# Fitting a nanobody to a basic surface of Cmr5

A surface that mixes positive charges with exposed nonpolar groups poses a double problem: a binder must cover the nonpolar patches without burying a charge that has no partner. The site considered here, on the CRISPR type III-B/RAMP module-associated protein Cmr5 from Caloramator, was of this kind. All structures and binding effects were computed predictions, not measurements.

Target sequence: MDKKKLLKEAESMVSFVKRNQYSNFFDHILNLIEIAENSSEDETERKQKFLKLLSLLKDDKNISILGGGKQVKQGLKDFIENHIMVRKYSDYQIANPRLQNLSLTELKYVFGWARRLAGK

Starting nanobody: QVQLQESGGGLVQAGGSLRLSCAASGRTEDIAQMGWFRQAPGKEREFVAAIDYDGDTTNYADSVKGRFTISRDNAKNTVYLQMNSLKPEDTAVYYCAAIVELYYYGYKEYWGQGTQVTVSS

Backbone model:
């Protein structure tokens, strides 16, 4: 795990949130990672589950069940679509080249730091 | 805006080779990755190969490893897919894709029109 590289990616995520004037949504993402971690012992299956859960949140009907205001929900949708770039092809993939090869453990590290750095 | 133009598709016998090209034009300075996907009739689009512009790291789908090679020409913003030992299962429309980083740390993908590759037995 290259922590310096992962921290740089967390800073990019924080810049996305702040520049677009969104609210901190990273708790929602970390909650989905915990669900995915508990769904299988296989790391690849866990990552696929996580990406499927993220993809479901692109639908207004699904994201409406989450807590938080409009700036949390709209920001999270935009982040999933345009920063992570979650896509469904033959399987679920991350199209963002800086993130696409990260394990779920590495993604958890990045999102954890992004939550901390985005602050209040 | 980025425009992608594929070329090099066609009909080839099993065991043969083809070389696909994808030329990028427009605002190409912020391209982070280029790659190839394919879609056979009745199937979902699947990943084939990609090359990152940060250090030329390559990735391949398991089904093409050892047979296909992705490369790029920095001077021309062109990416190539050399396809060797072609099989009928490689028959598909091949799409070029580019991932571009935007001003606000967002990303956008651009797609070409696709080029047909047909491998006869």
């Amino acid at each position: 795990m290259d922590k310096k590289k992962l921290l740089k990616e967390a800073e990019s995520m924080v810049s996305f949130v702040k520049r677009n004037q969104y609210s901190n949504f990273f708790d929602h993402i970390l909650n989905l990672i915990e669900i995915a971690e508990n769904s299988s012992e296989d790391e690849t299956e866990r990552k696929q589950k996580f990406l499927k859960l993220l993809s479901l949140l692109k639908d207004d009907k699904n994201i409406s069940i989450l807590g938080g205001g409009k700036q949390v929900k709209q920001g999270l949708k935009d982040f999933i679509e345009n920063h992570i770039m979650v896509r469904k092809y033959s399987d679920y993939q991350i199209a963002n080249p800086r993130l696409q090869n990260l394990s779920l453990t590495e993604l958890k590290y990045v999102f954890g730091w992004a939550r901390r750095l985005a602050g209040k | 805006q980025v425009q992608l133009q594929e070329s090099g598709g066609g009909l080839v016998q099993a065991g043969g080779s083809l070389r696909l090209s994808c030329a990028a034009s427009g605002r190409t300075e912020d391209i982070a990755q280029m790659g190839w996907f394919r879609q056979a009739p009745g199937k979902e689009r699947e990943f084939v190969a990609a090359i990152d512009y940060d250090g030329d790291t390559t990735n391949y789908a398991d089904s093409v490893k050892g047979r296909f090679t992705i490369s790029r020409d920095n001077a021309k913003n062109t990416v190539y897919l050399q396809m060797n030992s072609l099989k009928p299962e490689d028959t598909a429309v091949y799409y070029c894709a580019a991932i571009v980083e935007l001003y606000y740390y967002g990303y956008k993908e651009y797609w070409g029109q696709g080029t047909q590759v047909t491998v006869s037995s």

Numbering is sequential along each chain, with no antibody scheme. Cmr5 residues are marked "target", and all others belong to the nanobody.

Initially, the third binding loop, CDR3, lay against helical target residues and reached target M85, R87 and R98. CDR1 touched target P97 and Q100, while the framework met target K88, Y89 and S90. Each design was built on the best so far, the incumbent, and compared with it.

## Design 1: D54E+E109D

D54 in CDR2 had no stable partner, whereas E109 in CDR3 lay against target M85 and R87 and formed a salt bridge with the arginine. Predicted affinity increased, and both substitutions were carried forward. The shorter D109 kept the salt bridge and the methionine contact, and E54 remained unengaged. These contacts did not explain the gain.

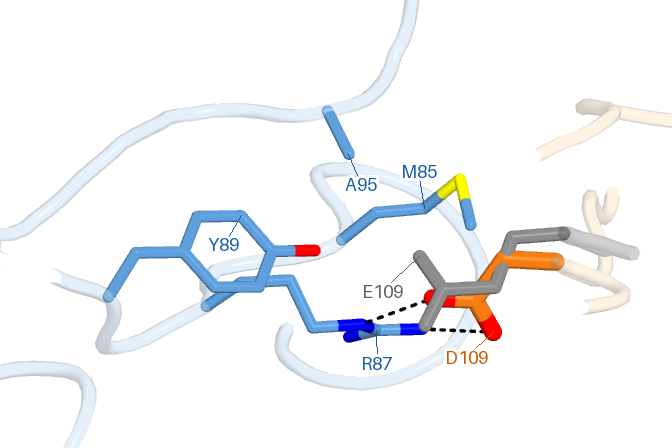
E109D beside target M85, R87 and Y89, with the old side chain gray, the new one orange and target residues blue. Each close-up shows one of several predicted models, with close polar atoms joined by dashes; some don't hold up in repeat predictions, and the text doesn't count them.

## Design 2: N59W

N59 in CDR2 only grazed target N101. With tryptophan there, predicted affinity decreased sharply. W59 rested on target R98 and new packing appeared elsewhere, but hydrogen bonds from Q33 to target Q100 and from the R45 backbone to target S90 disappeared. The large ring probably shifted the whole nanobody.

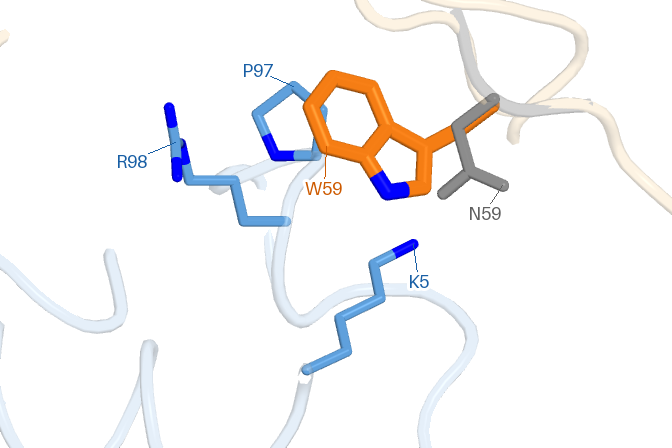
N59W near target P97 and R98, with the old binder superimposed on the new pose.

## Design 3: Y105Q+Y107L

In CDR3, Y105 touched target S15 and F16 and made a backbone hydrogen bond to target H83. Y107 covered target H83, M85 and N96 and paired its backbone with target N82. Predicted affinity was essentially unchanged, so the incumbent stayed. L107 preserved those contacts, suggesting that a nonaromatic hydrophobe sufficed. Q105 largely disengaged, perhaps offset by new contacts between Y103 and target R19.

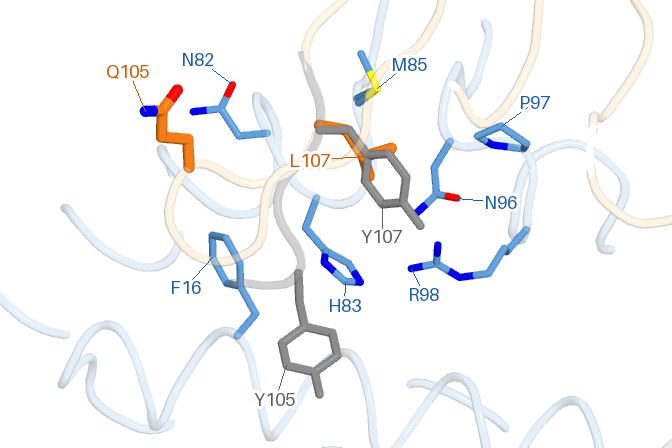
Y105Q+Y107L with target F16, N82, H83, M85 and N96.

## Design 4: Q33W

Q33 in CDR1 sat against target P97 and hydrogen-bonded to target Q100. A large decrease in predicted affinity followed its replacement. The complex could not be modelled reliably, so crowding by the indole ring was only a possible explanation.

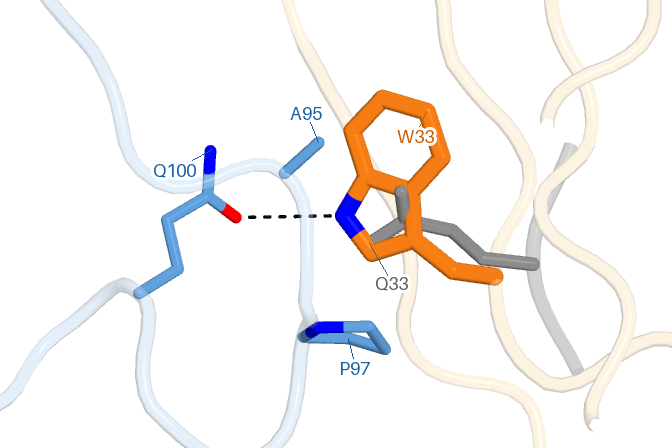
Q33W beside target A95, P97 and Q100.

## Design 5: A32W+Y103W

A32 in CDR1 brushed target P97, and Y103 in CDR3 had no persistent contact. The pair of tryptophans decreased predicted affinity greatly. W32 reached target R98, while W103 found no partner. The contacts revealed neither the cause nor which substitution was responsible.

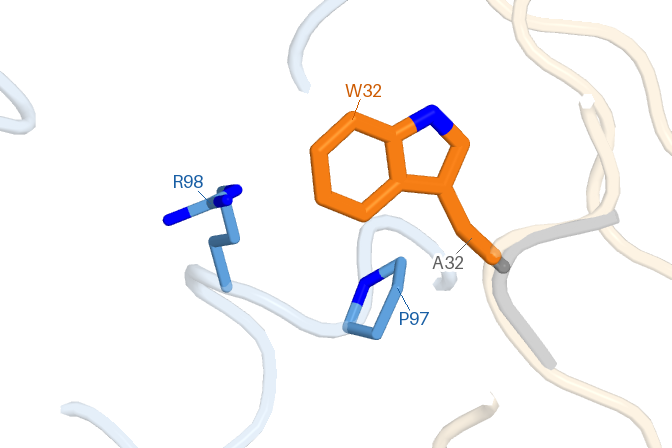
A32W next to target P97 and R98.

## Design 6: E101Y

E101 in CDR3 formed a salt bridge with target R98. Predicted affinity held level, and the substitution was not retained. Y101 hydrogen-bonded to target R19, which Y103 also engaged, while Y105 lost its contacts. E54 now paired with target R98, so one acid plausibly stood in for the other.

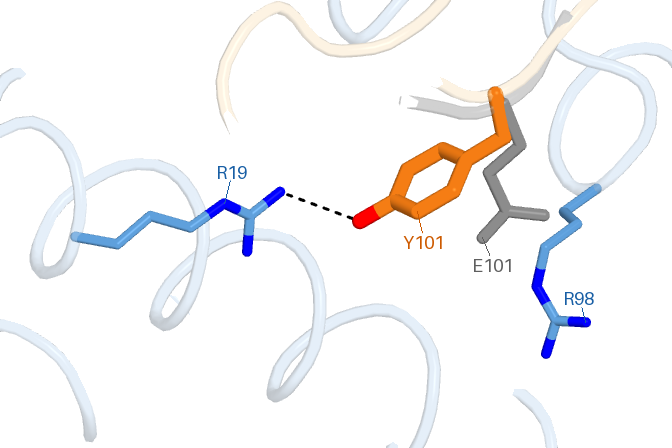
E101Y with target R19 and R98.

## Design 7: Y104Q+Y107Q

Within CDR3, Y104 leaned on target R19, and Y107 on target H83, M85 and N96. Predicted affinity decreased steeply. Q104 merely skimmed target N20, Q107 kept its backbone bond but left target H83, and neighboring Y105 lost its hold. Glutamine may have covered the patch under position 107 less well than tyrosine or leucine, although neither substitution was tested alone.

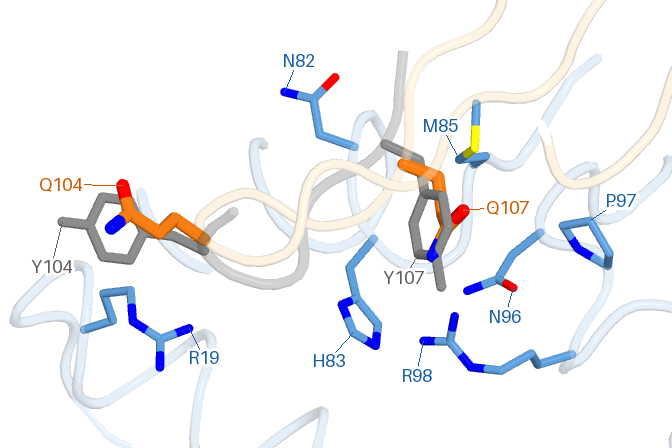
Y104Q+Y107Q among target R19, H83, M85 and N96.

## Design 8: G106N+D109M

G106 in CDR3 lay just within reach of target F16 and N82, while D109 contacted target M85 and paired with target R87. The result was a decrease in predicted affinity. N106 and M109 made only glancing contacts. Y105 found new partners, but Q33 left target P97 and I99 left target M85. Loss of the salt bridge and rearrangement of the loop could both have contributed.

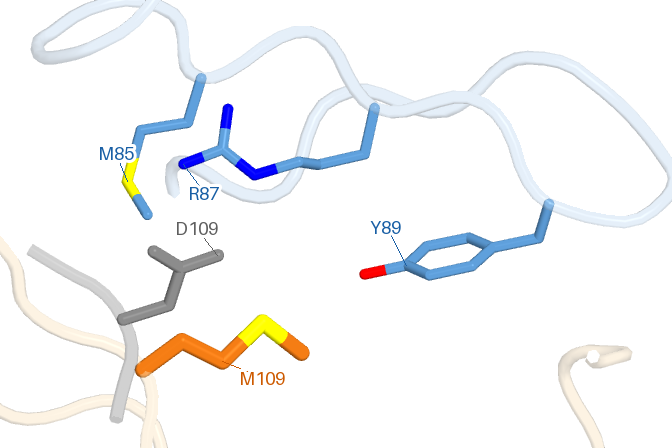
D109M near target M85, R87 and Y89.

## Design 9: Y104R+D109E

This design replaced the tyrosine resting on target R19 and lengthened the acid paired with target R87. Predicted affinity decreased by a wide margin. E109 regained its original contacts, but R104 scarcely met target R19. Repulsion between the arginines was a plausible cause.

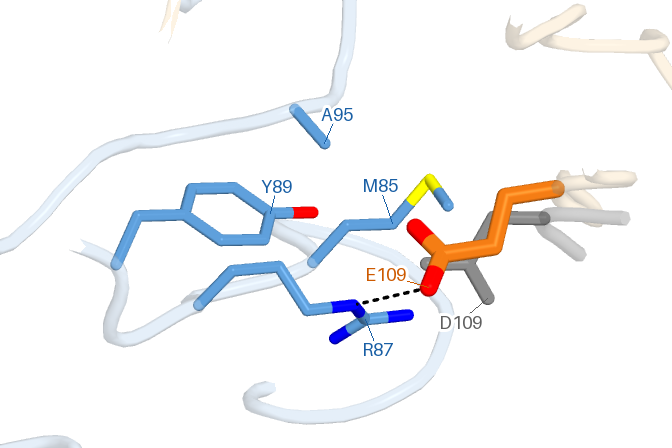
D109E beside target M85, R87, Y89 and A95.

## Design 10: Y104G+D109E

The acid facing target R87 was lengthened again, but the ring against target R19 now gave way to glycine. No appreciable change in predicted affinity resulted, and the incumbent remained. E109 kept the salt bridge, G104 made faint contacts, and Y105 disengaged. Because designs 9 and 10 differed only at position 104, the earlier penalty appeared to come from adding arginine rather than removing tyrosine.

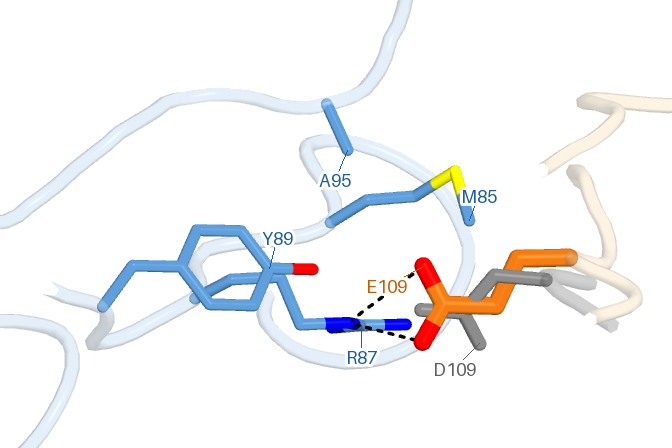
D109E with target M85, R87, Y89 and A95.

## Design 11: Q33L+Y107T

Q33 linked CDR1 to target P97 and Q100, and Y107 spanned target H83, M85 and N96. Replacing both decreased predicted affinity severely, and no dependable binding geometry emerged. Leucine lacked the polar amide and threonine offered less nonpolar surface than tyrosine, so either could have been responsible.

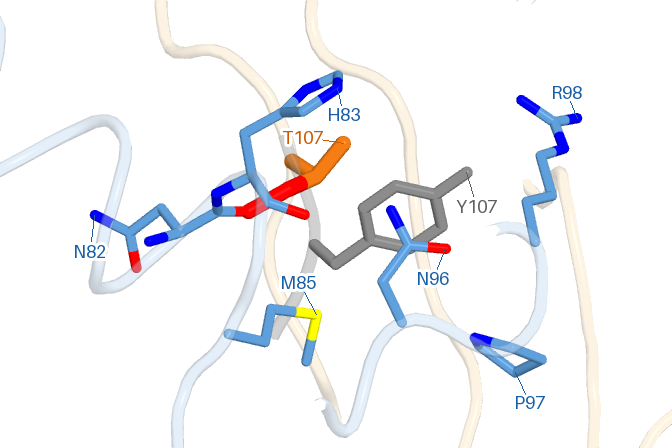
Y107T near target N82, H83, M85 and N96.

## Design 12: Q33P+Y105F

Q33, beside target P97 and Q100, was changed together with Y105, which touched target S15, F16 and H83. Predicted affinity showed a large decrease, and the nanobody's placement was uncertain. Phenylalanine removed only a hydroxyl, whereas proline constrained the backbone, making Q33P the likelier, though unproven, cause.

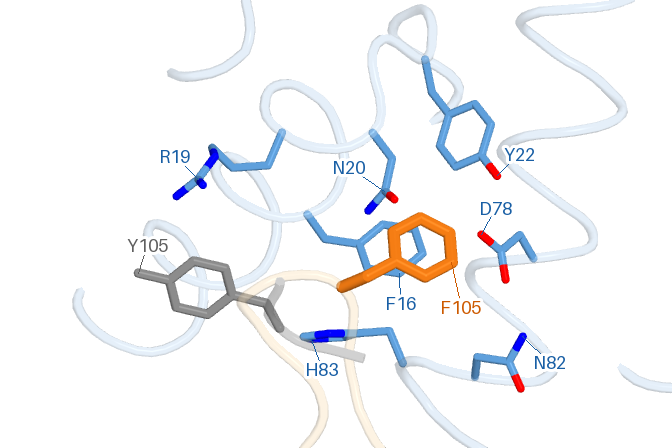
Y105F near target F16, R19 and H83, with the variant superimposed on the earlier design's pose.

## Design 13: D52P+Y105G

D52 in CDR2 made marginal contact with target P97 and Q100, while the Y105 ring lay on target S15 and F16. Predicted affinity increased, making this design the incumbent. P52 had no lasting contact, and G105 preserved the backbone bond to target H83. Framework F47 gained packing against target Q93, and N59 replaced Q33 as the hydrogen-bond partner of target Q100. A stiffer CDR2 or a more flexible CDR3 may have improved the fit, but their effects could not be separated.

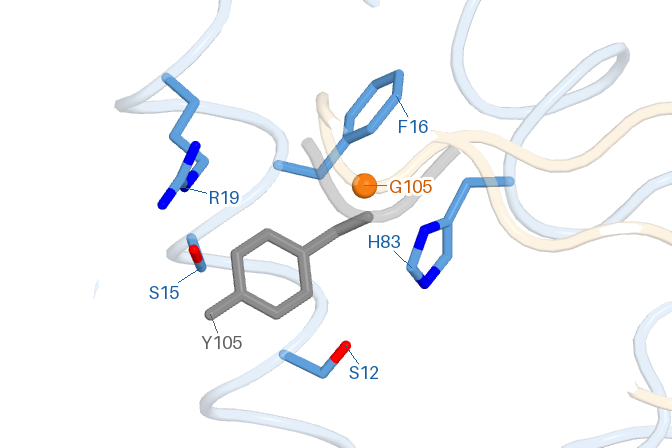
Y105G with target S12, S15, F16, R19 and H83.

## Design 14: Q33D+G106V

Q33 still rested on target P97, and G106 lightly touched target F16 and N82. Predicted affinity decreased markedly. D33 added a salt bridge to target R98, and V106 settled against target F16 and N82. However, the framework lost the E44 salt bridge to target K88, the R45 backbone bond to target S90 and the W111 contact with target Y89. The local gains apparently came at the expense of the framework's seating.

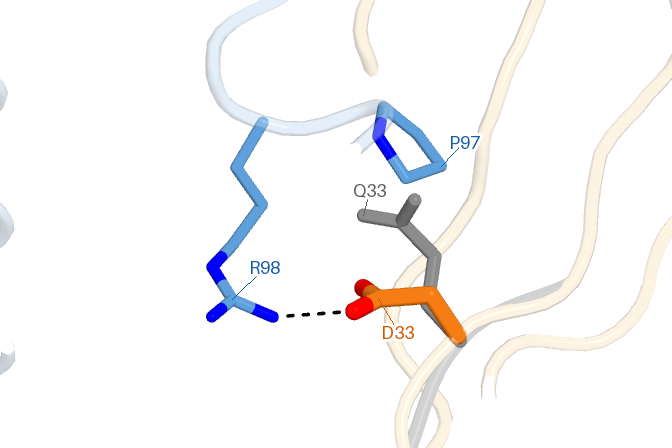
Q33D beside target P97 and R98, with the old binder superimposed on the new pose.

## Design 15: G106A+D109E

G106, near target F16 and N82, gained a methyl group, and the acid paired with target R87 was lengthened. Predicted affinity stayed about the same, and neither substitution was kept. A106 remained loosely engaged, while E109 held the salt bridge and added a hydrogen bond to target Y89. Either acid therefore seemed acceptable at position 109.

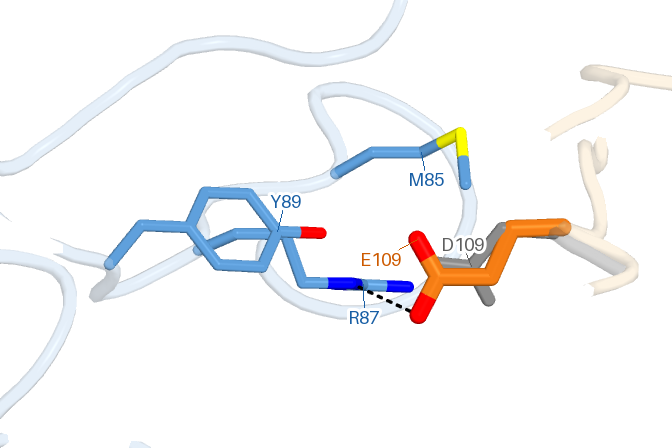
D109E alongside target M85, R87 and Y89.

## Design 16: A32L

The methyl group of A32 in CDR1 hardly reached target P97. Leucine increased predicted affinity and was retained. L32 lay against target P97 and R98, probably because its longer, flexible side chain could cover the proline ring and the arginine's aliphatic stem. In CDR3, Y103 also engaged target R19 and N20, and Y104 reached target S12.

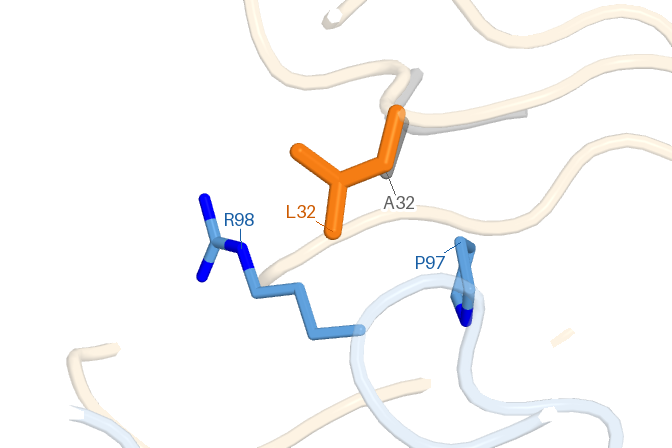
A32L beside target P97 and R98.

## What the predictions favored

The best design was design 16, carrying A32L+D52P+D54E+Y105G+E109D. Its predicted affinity was far above that of the start, and its interface was modelled with confidence.

Final sequence: QVQLQESGGGLVQAGGSLRLSCAASGRTEDILQMGWFRQAPGKEREFVAAIPYEGDTTNYADSVKGRFTISRDNAKNTVYLQMNSLKPEDTAVYYCAAIVELYYGGYKDYWGQGTQVTVSS

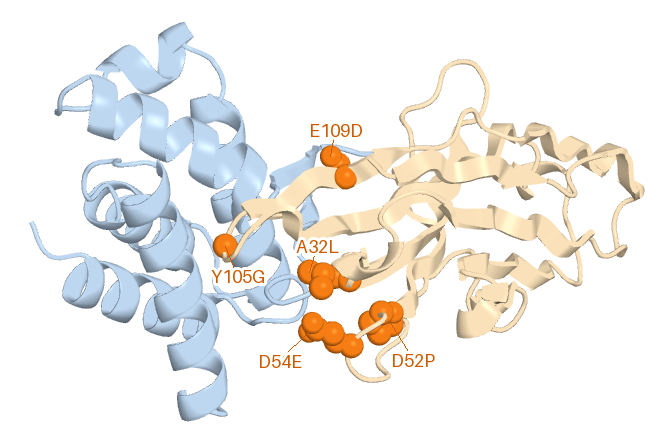
The final complex, with the target pale blue, the binder pale orange and side chains that differ from the start as orange spheres.

The predictions favored nonpolar cover for target M85 and P97, supplied by L32, I99 and Y107, with leucine apparently tolerated at 107. Of the retained substitutions, only A32L was shown to help on its own. Acids complemented the surrounding charges: E44 paired with target K88, E54 and E101 with target R98, and D109 with target R87. Backbone bonds from positions 105 and 107 held target H83 and N82, and position 105 needed no side chain. In the framework, F37 and W111 covered target Y89, and R45 bonded to the backbone of target S90.

The predictions disfavored arginine at 104, tryptophan at 59 and changes that unseated the framework. The pairs A32W+Y103W, Y104Q+Y107Q and G106N+D109M also fared poorly. Every design that replaced Q33 lost much predicted affinity, although only tryptophan was tested alone, so glutamine remained the favored residue there.